Target, a secretion system C-terminal sorting domain-containing protein from Flavobacteriaceae (possibly a single domain of it): MKHLYLVLFFVFSTVVAFGQDAKNSSDIEGLKLYPNPVTSGKIYISTKKNAPKKILIFDVLGNKALETKLIGKELNLSNLDAGVYVIRVFEKDKVATRKLIIK

Starting binder, a nanobody: EVQLVESGGRLVRTGGSLRLSCAASGDTFGIFFMGWFRQAPGKEREVVAEITVLAGTTWHADFVKGRFTISRDNAKNTVYLQMNSLKPEDTAVYYCAAIRFGPDGRGEDHWGQGTQVTVSS

Predicted structure:
Amino acid sequence: MKHLYLVLFFVFSTVVAFGQDAKNSSDIEGLKLYPNPVTSGKIYISTKKNAPKKILIFDVLGNKALETKLIGKELNLSNLDAGVYVIRVFEKDKVATRKLIIK
Amino acid sequence: EVQLVESGGRLVRTGGSLRLSCAASGDTFGIFFMGWFRQAPGKEREVVAEITVLAGTTWHADFVKGRFTISRDNAKNTVYLQMNSLKPEDTAVYYCAAIRFGPDGRGEDHWGQGTQVTVSS
């Protein structure tokens, strides 16, 4: 007689962990970054509030490639080489993180 | 799943120093940033400092520059926040965070439980 307690254990071992790995409040309402991929050396960044922003861009190793303030929506990226980047957008007390692709 | 455990929060006097620790365990692959946020009662959570995991590039909020320093021990998957010249306005719950990317290219934040720091006059 074979006992399949492994299957029953898996069913009964389902643990619901709330809150600790939950999505947080570190995003920015209405954030849009376009175009991504960037094809013409510029990107537009808008949010619901459209308040002044700080922009940090890092390469894939985590080196800082750009740090700037952004008052309008247009950000010039023409000095960055083609590649994959990480962009952090700070607006008021909120921060958002996105991959950024420059072609 | 990544798990983050903060420690080191306690009561200190104005002008004192404190070091917070955050140990990362579980599925730590692909974490790009680790950092510290804080939340005072009635206020929104705000970023304090960040470090990139590979290059060790750091960033500190203006309100803590010169007083707080983030660092990381790669061998232990642990980040630290050295807090000097503490002021009553630094009183908050301090949260460790780790950021990596989900399938859609958006940053996914993972949070610890928080550690209470109280700075008395």

The site lay mainly on the target's β-strands and adjoining loops. Target Phe58, Val60 and Val86 formed a hydrophobic patch that met the binder's CDR1, with target Arg88 alongside. CDR2 covered the target's Leu61–Asn63 loop, and CDR3 ran along the target strand from Thr97 to Lys99. Residues are numbered sequentially along each chain, not by an antibody scheme.

All structures and changes in binding described here were predicted, not measured. Each design was made from, and compared with, the best one so far, called the reference.

## Design 1: positions 33 and 106

Mutating binder Phe33 to Ser and Arg106 to Glu gave a poorer predicted binder. Phe33 had rested against target Phe58, Val86 and Arg88, while Arg106 had formed a salt bridge with target Asp27 and lain against target Arg98. Neither replacement held a steady contact, and the binder shifted on the site. Either mutation could have been responsible, and the starting sequence remained the reference.

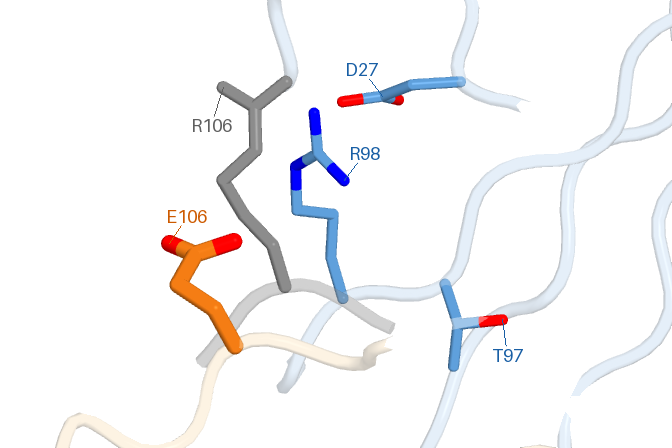
Binder Arg106 to Glu near target Asp27, Thr97 and Arg98, with the old side chain gray, the new one orange and target residues blue. In every panel, a dashed line is a polar contact in that particular model; the text follows the consensus of the predictions, so the two can differ.

## Design 2: positions 54 and 59

With Leu54 to Arg and Trp59 to Tyr, both in CDR2, the nanobody was expected to be a stronger binder. Position 54 still touched target Leu61, and the smaller ring at 59 still met target Leu56 and Phe90, so the contacts did not explain the gain. Both mutations were carried forward.

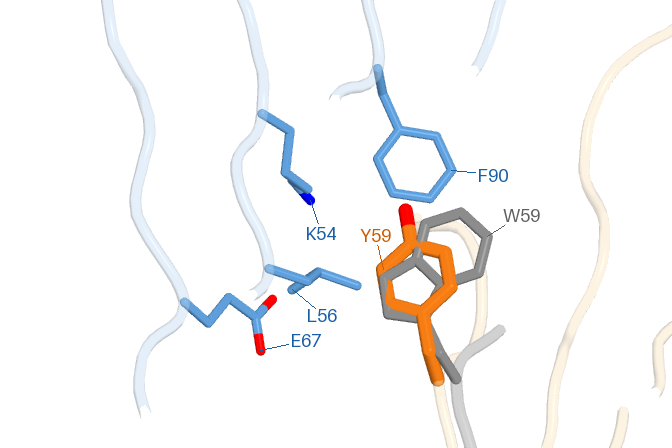
Binder Trp59 to Tyr, with target Lys54, Leu56, Glu67 and Phe90.

## Design 3: position 106

Arg106 to Asp, in CDR3, produced a poorer predicted binder and was dropped. The salt bridge to target Asp27 disappeared, and the short aspartate only grazed target Arg98. Lost reach, or a negative charge near target Asp27, may have outweighed any benefit of removing a positive charge from beside target Arg98.

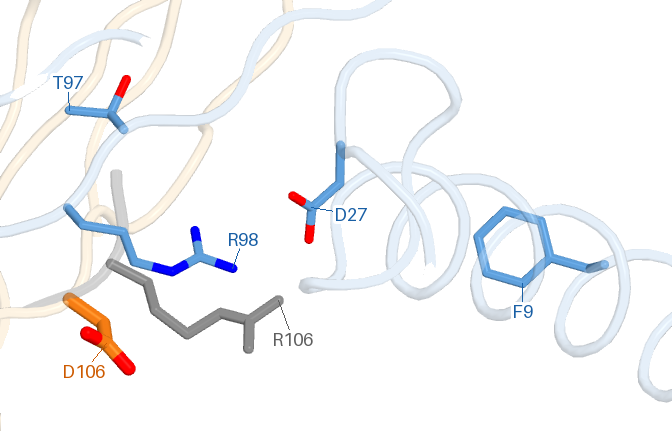
Binder Arg106 to Asp, with target Asp27, Thr97 and Arg98.

## Design 4: positions 52 and 104

Thr52 to Asn in CDR2 and Asp104 to Ile in CDR3 were expected to make a much weaker binder, and neither was kept. Thr52 had fitted against target Phe58 and Gly62, hydrogen-bonding to the latter's backbone, whereas Asp104 had no stable partner. This cast suspicion on position 52, but the mutant could not be placed reliably on the target, leaving the cause unresolved.

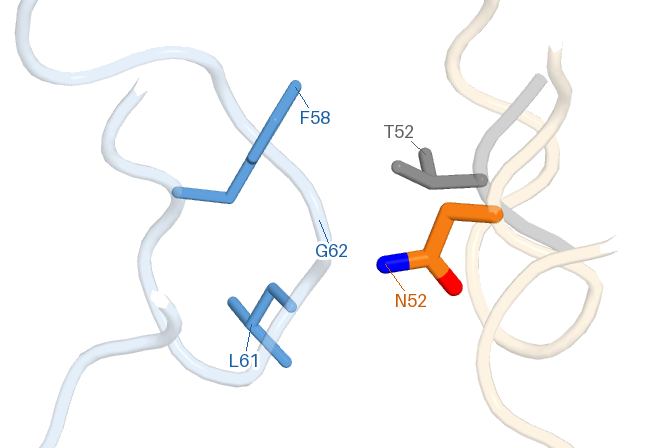
Binder Thr52 to Asn, with target Phe58, Leu61 and Gly62.

## Design 5: position 102

The CDR3 mutation Gly102 to Ser gave a poorer predicted binder and was discarded. Neither residue engaged the target consistently, so contacts offered no explanation. Glycine may have allowed a loop conformation less accessible to serine.

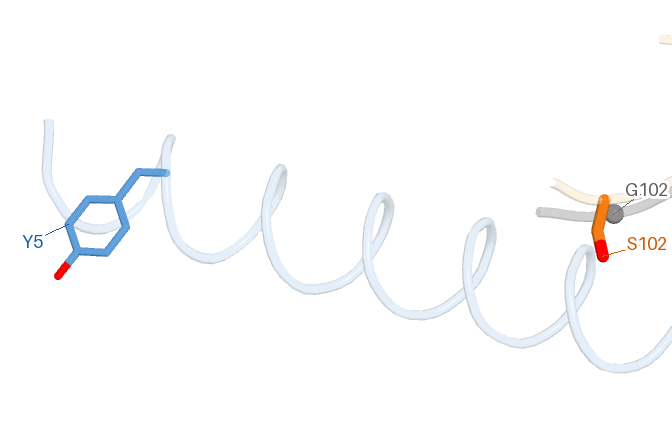
Binder Gly102 to Ser, with target Tyr5.

## Design 6: position 99

Changing Ile99 to Thr in CDR3 yielded a better predicted binder, which became the reference. Isoleucine had only brushed target Arg88, whereas threonine hydrogen-bonded to it. A small polar side chain probably suited this charged neighbor better than a hydrocarbon did, even though binder Asp109 lost a hydrogen bond to the backbone of target Ser26.

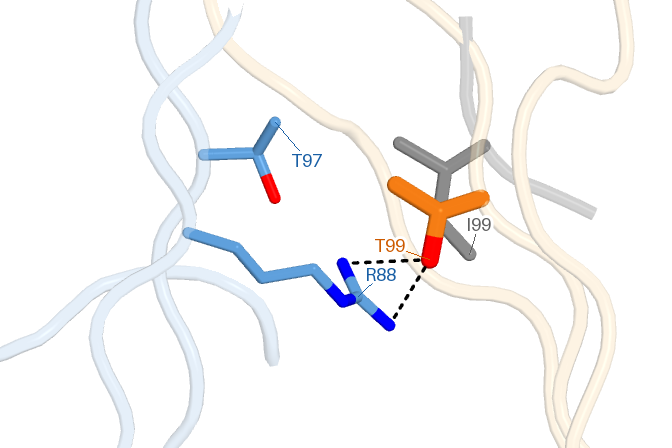
Binder Ile99 to Thr, with target Arg88 and Thr97.

## Design 7: positions 57 and 101

The design combining Thr57 to Gln in CDR2 with Phe101 to Trp in CDR3 was expected to be a weaker binder and was set aside. Gln57 touched target Asn63, giving up threonine's contact with target Lys64 and its hydrogen bond to the target Gly62 backbone. Trp101 retained target Val86 and Thr97 but lost Arg98 and Lys99. The backbone hydrogen bond between binder Ala55 and target Leu61 also broke. Either larger side chain may have disturbed a close fit.

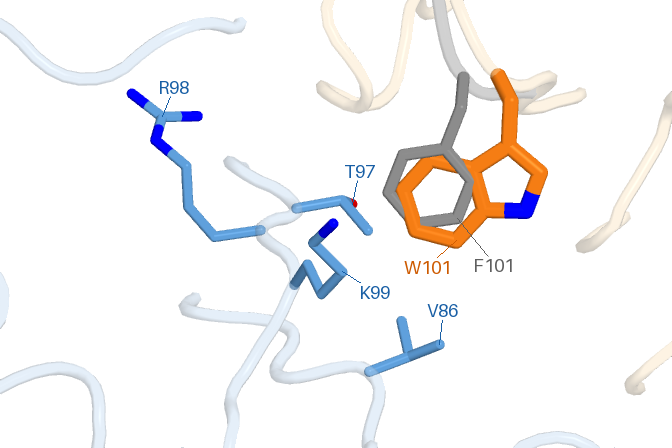
Binder Phe101 to Trp, with target Val86, Thr97, Arg98 and Lys99.

## Design 8: positions 99 and 109

Reverting Thr99 to Ile while mutating Asp109 to Tyr, both in CDR3, gave a poorer predicted binder, and the reference stood. Where aspartate had skimmed the surface, Tyr109 leaned on target Ser26 and hydrogen-bonded to target Arg88 and Thr97. Position 99, however, lost its own bond to target Arg88. Given design 6, the reversion probably contributed to the decline.

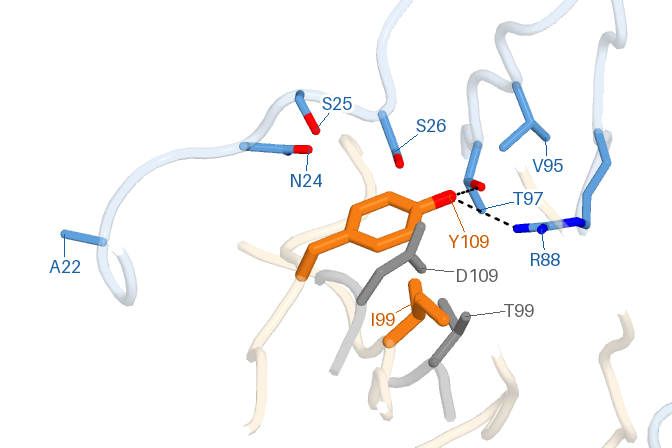
Binder Asp109 to Tyr and Thr99 to Ile, with target Ser26, Arg88, Val95 and Thr97.

## Design 9: positions 101 and 109

Phe101 to Leu and Asp109 to Thr together made a better predicted binder, and both entered the reference. Leu101 stayed against target Arg98 and Lys99 but released Val86 and Thr97, while Thr109 turned a glancing contact with target Ser26 into a firm one. Binder Thr99 now lay against target Thr97, and framework Glu44 regained a salt bridge with target Lys94. Compact, uncharged side chains may have helped CDR3 settle, although neither mutation was tested alone.

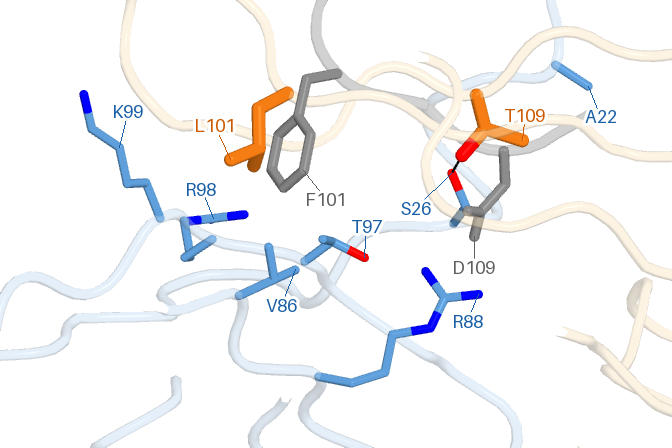
Binder Phe101 to Leu and Asp109 to Thr, with target Ser26, Val86, Thr97, Arg98 and Lys99.

## Design 10: positions 55 and 109

A weaker binder was expected from Ala55 to Gly in CDR2 with Thr109 to Tyr, and the pair was not retained. Gly55 preserved the backbone hydrogen bond to target Leu61 but, lacking alanine's methyl group, lost contact with target Gly62 and Asn63. Tyr109 still touched target Ser26 and again bonded to target Arg88 and Thr97. As in design 8, added hydrogen bonds did not ensure a net gain.

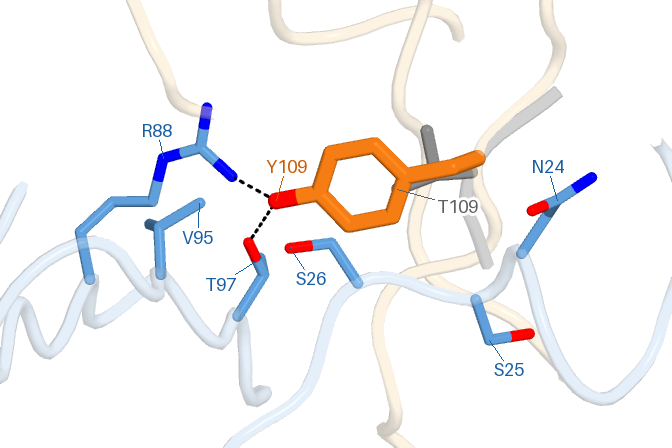
Binder Thr109 to Tyr, with target Ser26, Arg88, Val95 and Thr97.

## Design 11: positions 52 and 110

Thr52 to Trp, paired with His110 to Trp in CDR3, gave a far poorer predicted binder and was rejected. Trp52 added target Val60 to its contacts but lost the hydrogen bond to target Gly62, and the previously unengaged position 110 reached target Lys23. The binder moved, pulling its Phe32 off target Phe58, Val60 and Gly62. Because Trp52 occupied those same residues, it plausibly displaced Phe32.

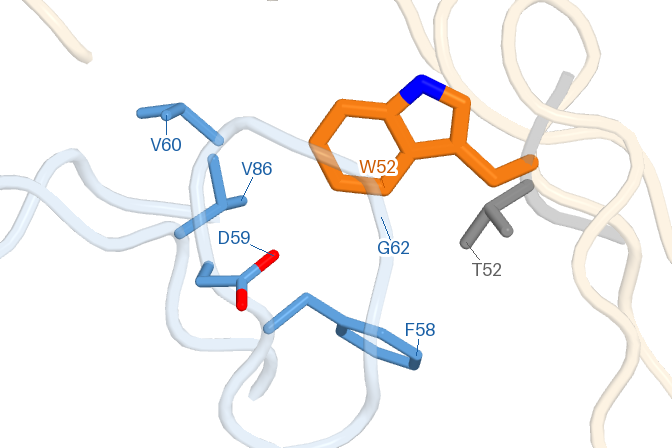
Binder Thr52 to Trp, with target Phe58, Val60 and Gly62.

## Design 12: positions 33 and 99

With Phe33 to Ser and Thr99 to Lys, the nanobody was expected to be a much weaker binder, so the reference was unchanged. Ser33 hydrogen-bonded to target Arg88 but no longer covered target Phe58 and Val86. Lys99 exchanged a close fit against target Thr97 for marginal contacts, including one with target Arg88. Lost hydrophobic burial and charge repulsion were both plausible causes.

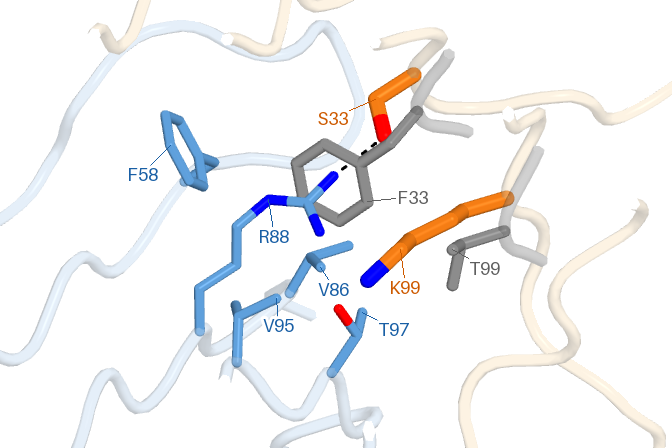
Binder Phe33 to Ser and Thr99 to Lys, with target Phe58, Val86, Arg88 and Thr97.

## Design 13: positions 32 and 105

Phe32 to Leu in CDR1 and Gly105 to Ala in CDR3 resulted in a far poorer predicted binder and were dropped. Phe32 had spanned target Phe58, Val60, Gly62 and Val86, of which leucine reached only Val86. Ala105 kept the backbone hydrogen bond to target Lys99 and also rested against it. The missing ring seemed the likelier cause, though it was not isolated.

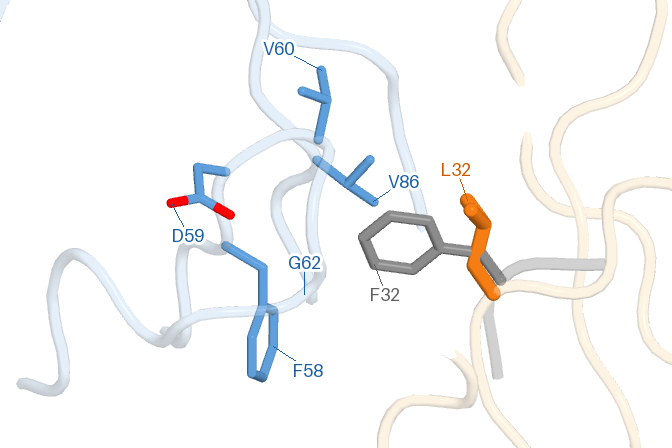
Binder Phe32 to Leu, with target Phe58, Val60, Gly62 and Val86.

## Design 14: position 105

Gly105 to Tyr gave a comparable predicted binder and was not adopted. Tyrosine lay across target Val60, Val86 and Lys99, but the backbone hydrogen bond to Lys99 was lost. Among other adjustments, binder Phe32 left target Phe58. The gains and losses appeared to cancel.

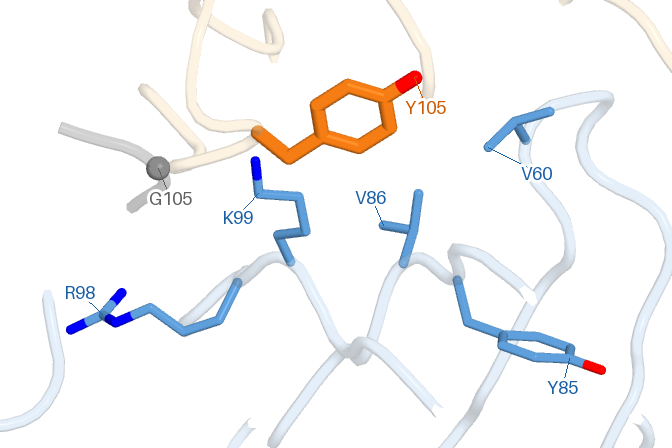
Binder Gly105 to Tyr, with target Val60, Val86 and Lys99 and the old binder overlaid on the new pose.

## Design 15: position 107

The single CDR3 mutation Gly107 to Thr was expected to make a much weaker binder and was discarded. Threonine touched target Thr97 but lost glycine's backbone hydrogen bond to it. Binder Thr99 and Leu101 also came away from target Thr97, Arg98 and Lys99. A branched side chain probably kept the loop from approaching this strand closely.

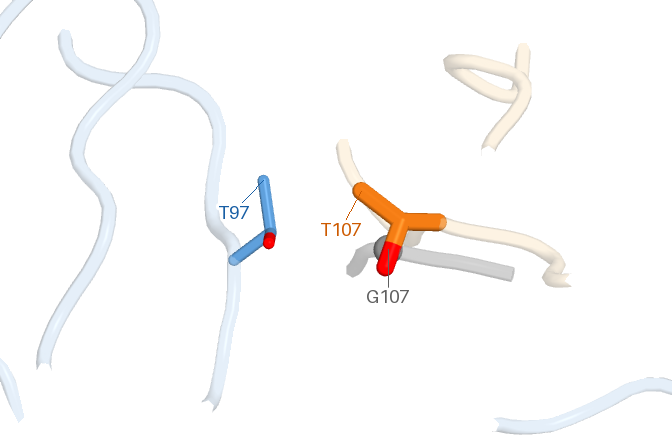
Binder Gly107 to Thr, with target Thr97.

## Design 16: position 106

Arg106 to Lys left predicted binding about the same, and arginine was retained. Lysine still lay against target Arg98 but made no salt bridge with target Asp27. That bridge therefore seemed dispensable, suggesting that the acidic replacements had lacked suitable length or charge.

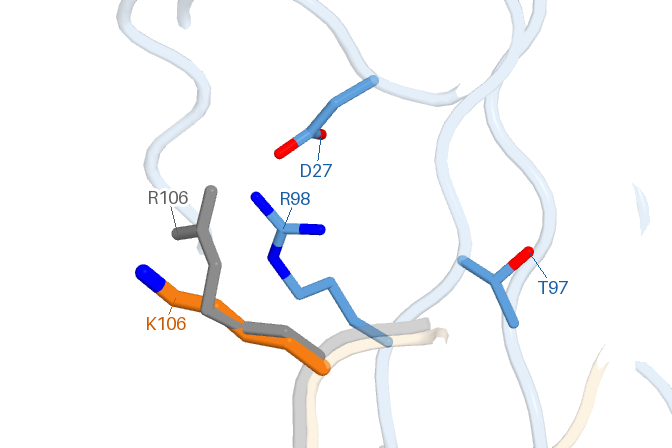
Binder Arg106 to Lys, with target Asp27, Thr97 and Arg98.

## Design 17: positions 32 and 105

The design with Phe32 to Ser and Gly105 to Trp was expected to be about as strong a binder as the reference, which it did not replace. Ser32 made no lasting contact, whereas Trp105 traded the backbone bond to target Lys99 for contacts with target Val60, Val84, Tyr85, Val86 and Lys99. The binder shifted, and its Thr52 lost hold of target Gly62. Tryptophan may have compensated by covering part of the patch that Phe32 vacated.

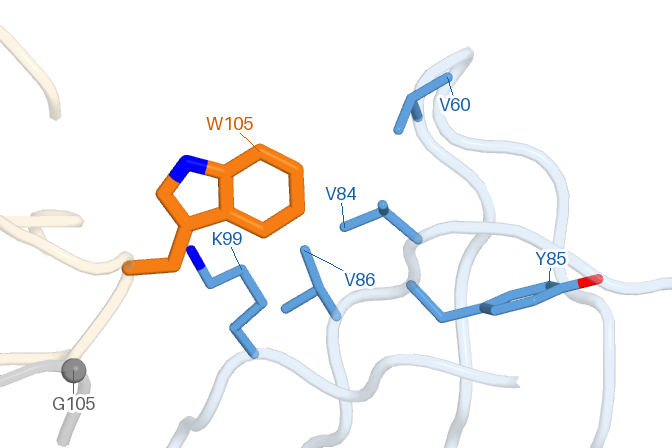
Binder Gly105 to Trp, with target Val60, Val84, Tyr85, Val86 and Lys99 and the old binder overlaid on the new pose.

## The final design and the target's preferences

Design 9 was the best overall and a far better predicted binder than the start. It carried Leu54 to Arg, Trp59 to Tyr, Ile99 to Thr, Phe101 to Leu and Asp109 to Thr.

Final sequence: EVQLVESGGRLVRTGGSLRLSCAASGDTFGIFFMGWFRQAPGKEREVVAEITVRAGTTYHADFVKGRFTISRDNAKNTVYLQMNSLKPEDTAVYYCAATRLGPDGRGETHWGQGTQVTVSS

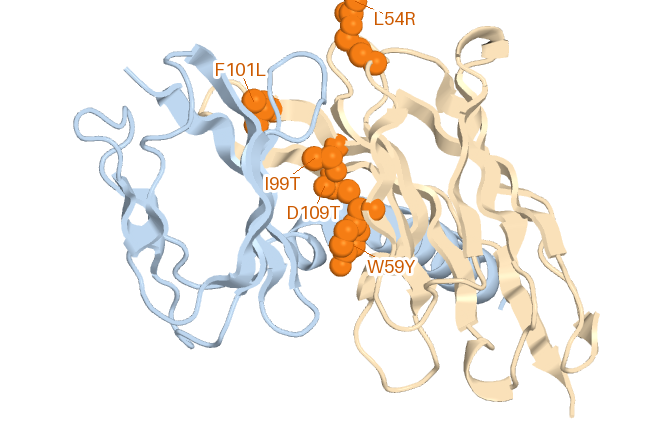
The final complex, with the target pale blue, the binder pale orange and side chains that differ from the start as orange spheres.

The predictions favored aromatic cover of target Phe58, Val60 and Val86, supplied by binder Phe32 and Phe33. They favored small residues where the binder met the target's backbone: Thr52, Ala55 and Thr57 around target Gly62, and most clearly Gly107 at target Thr97. Near target Arg88, which formed a salt bridge with binder Glu50, threonine was preferred to isoleucine at binder position 99, while position 106 suited a long, positive side chain. Binder Arg54 with Tyr59, and Leu101 with Thr109, were supported only as pairs.

Single mutations argued against Ser102, Asp106 and Thr107 in the binder. Paired mutations warned, less directly, against shrinking Phe33, enlarging Thr52, placing lysine at 99, or removing the Phe32 ring without supplying another. Position 105 accepted large aromatic side chains, but with no predicted gain.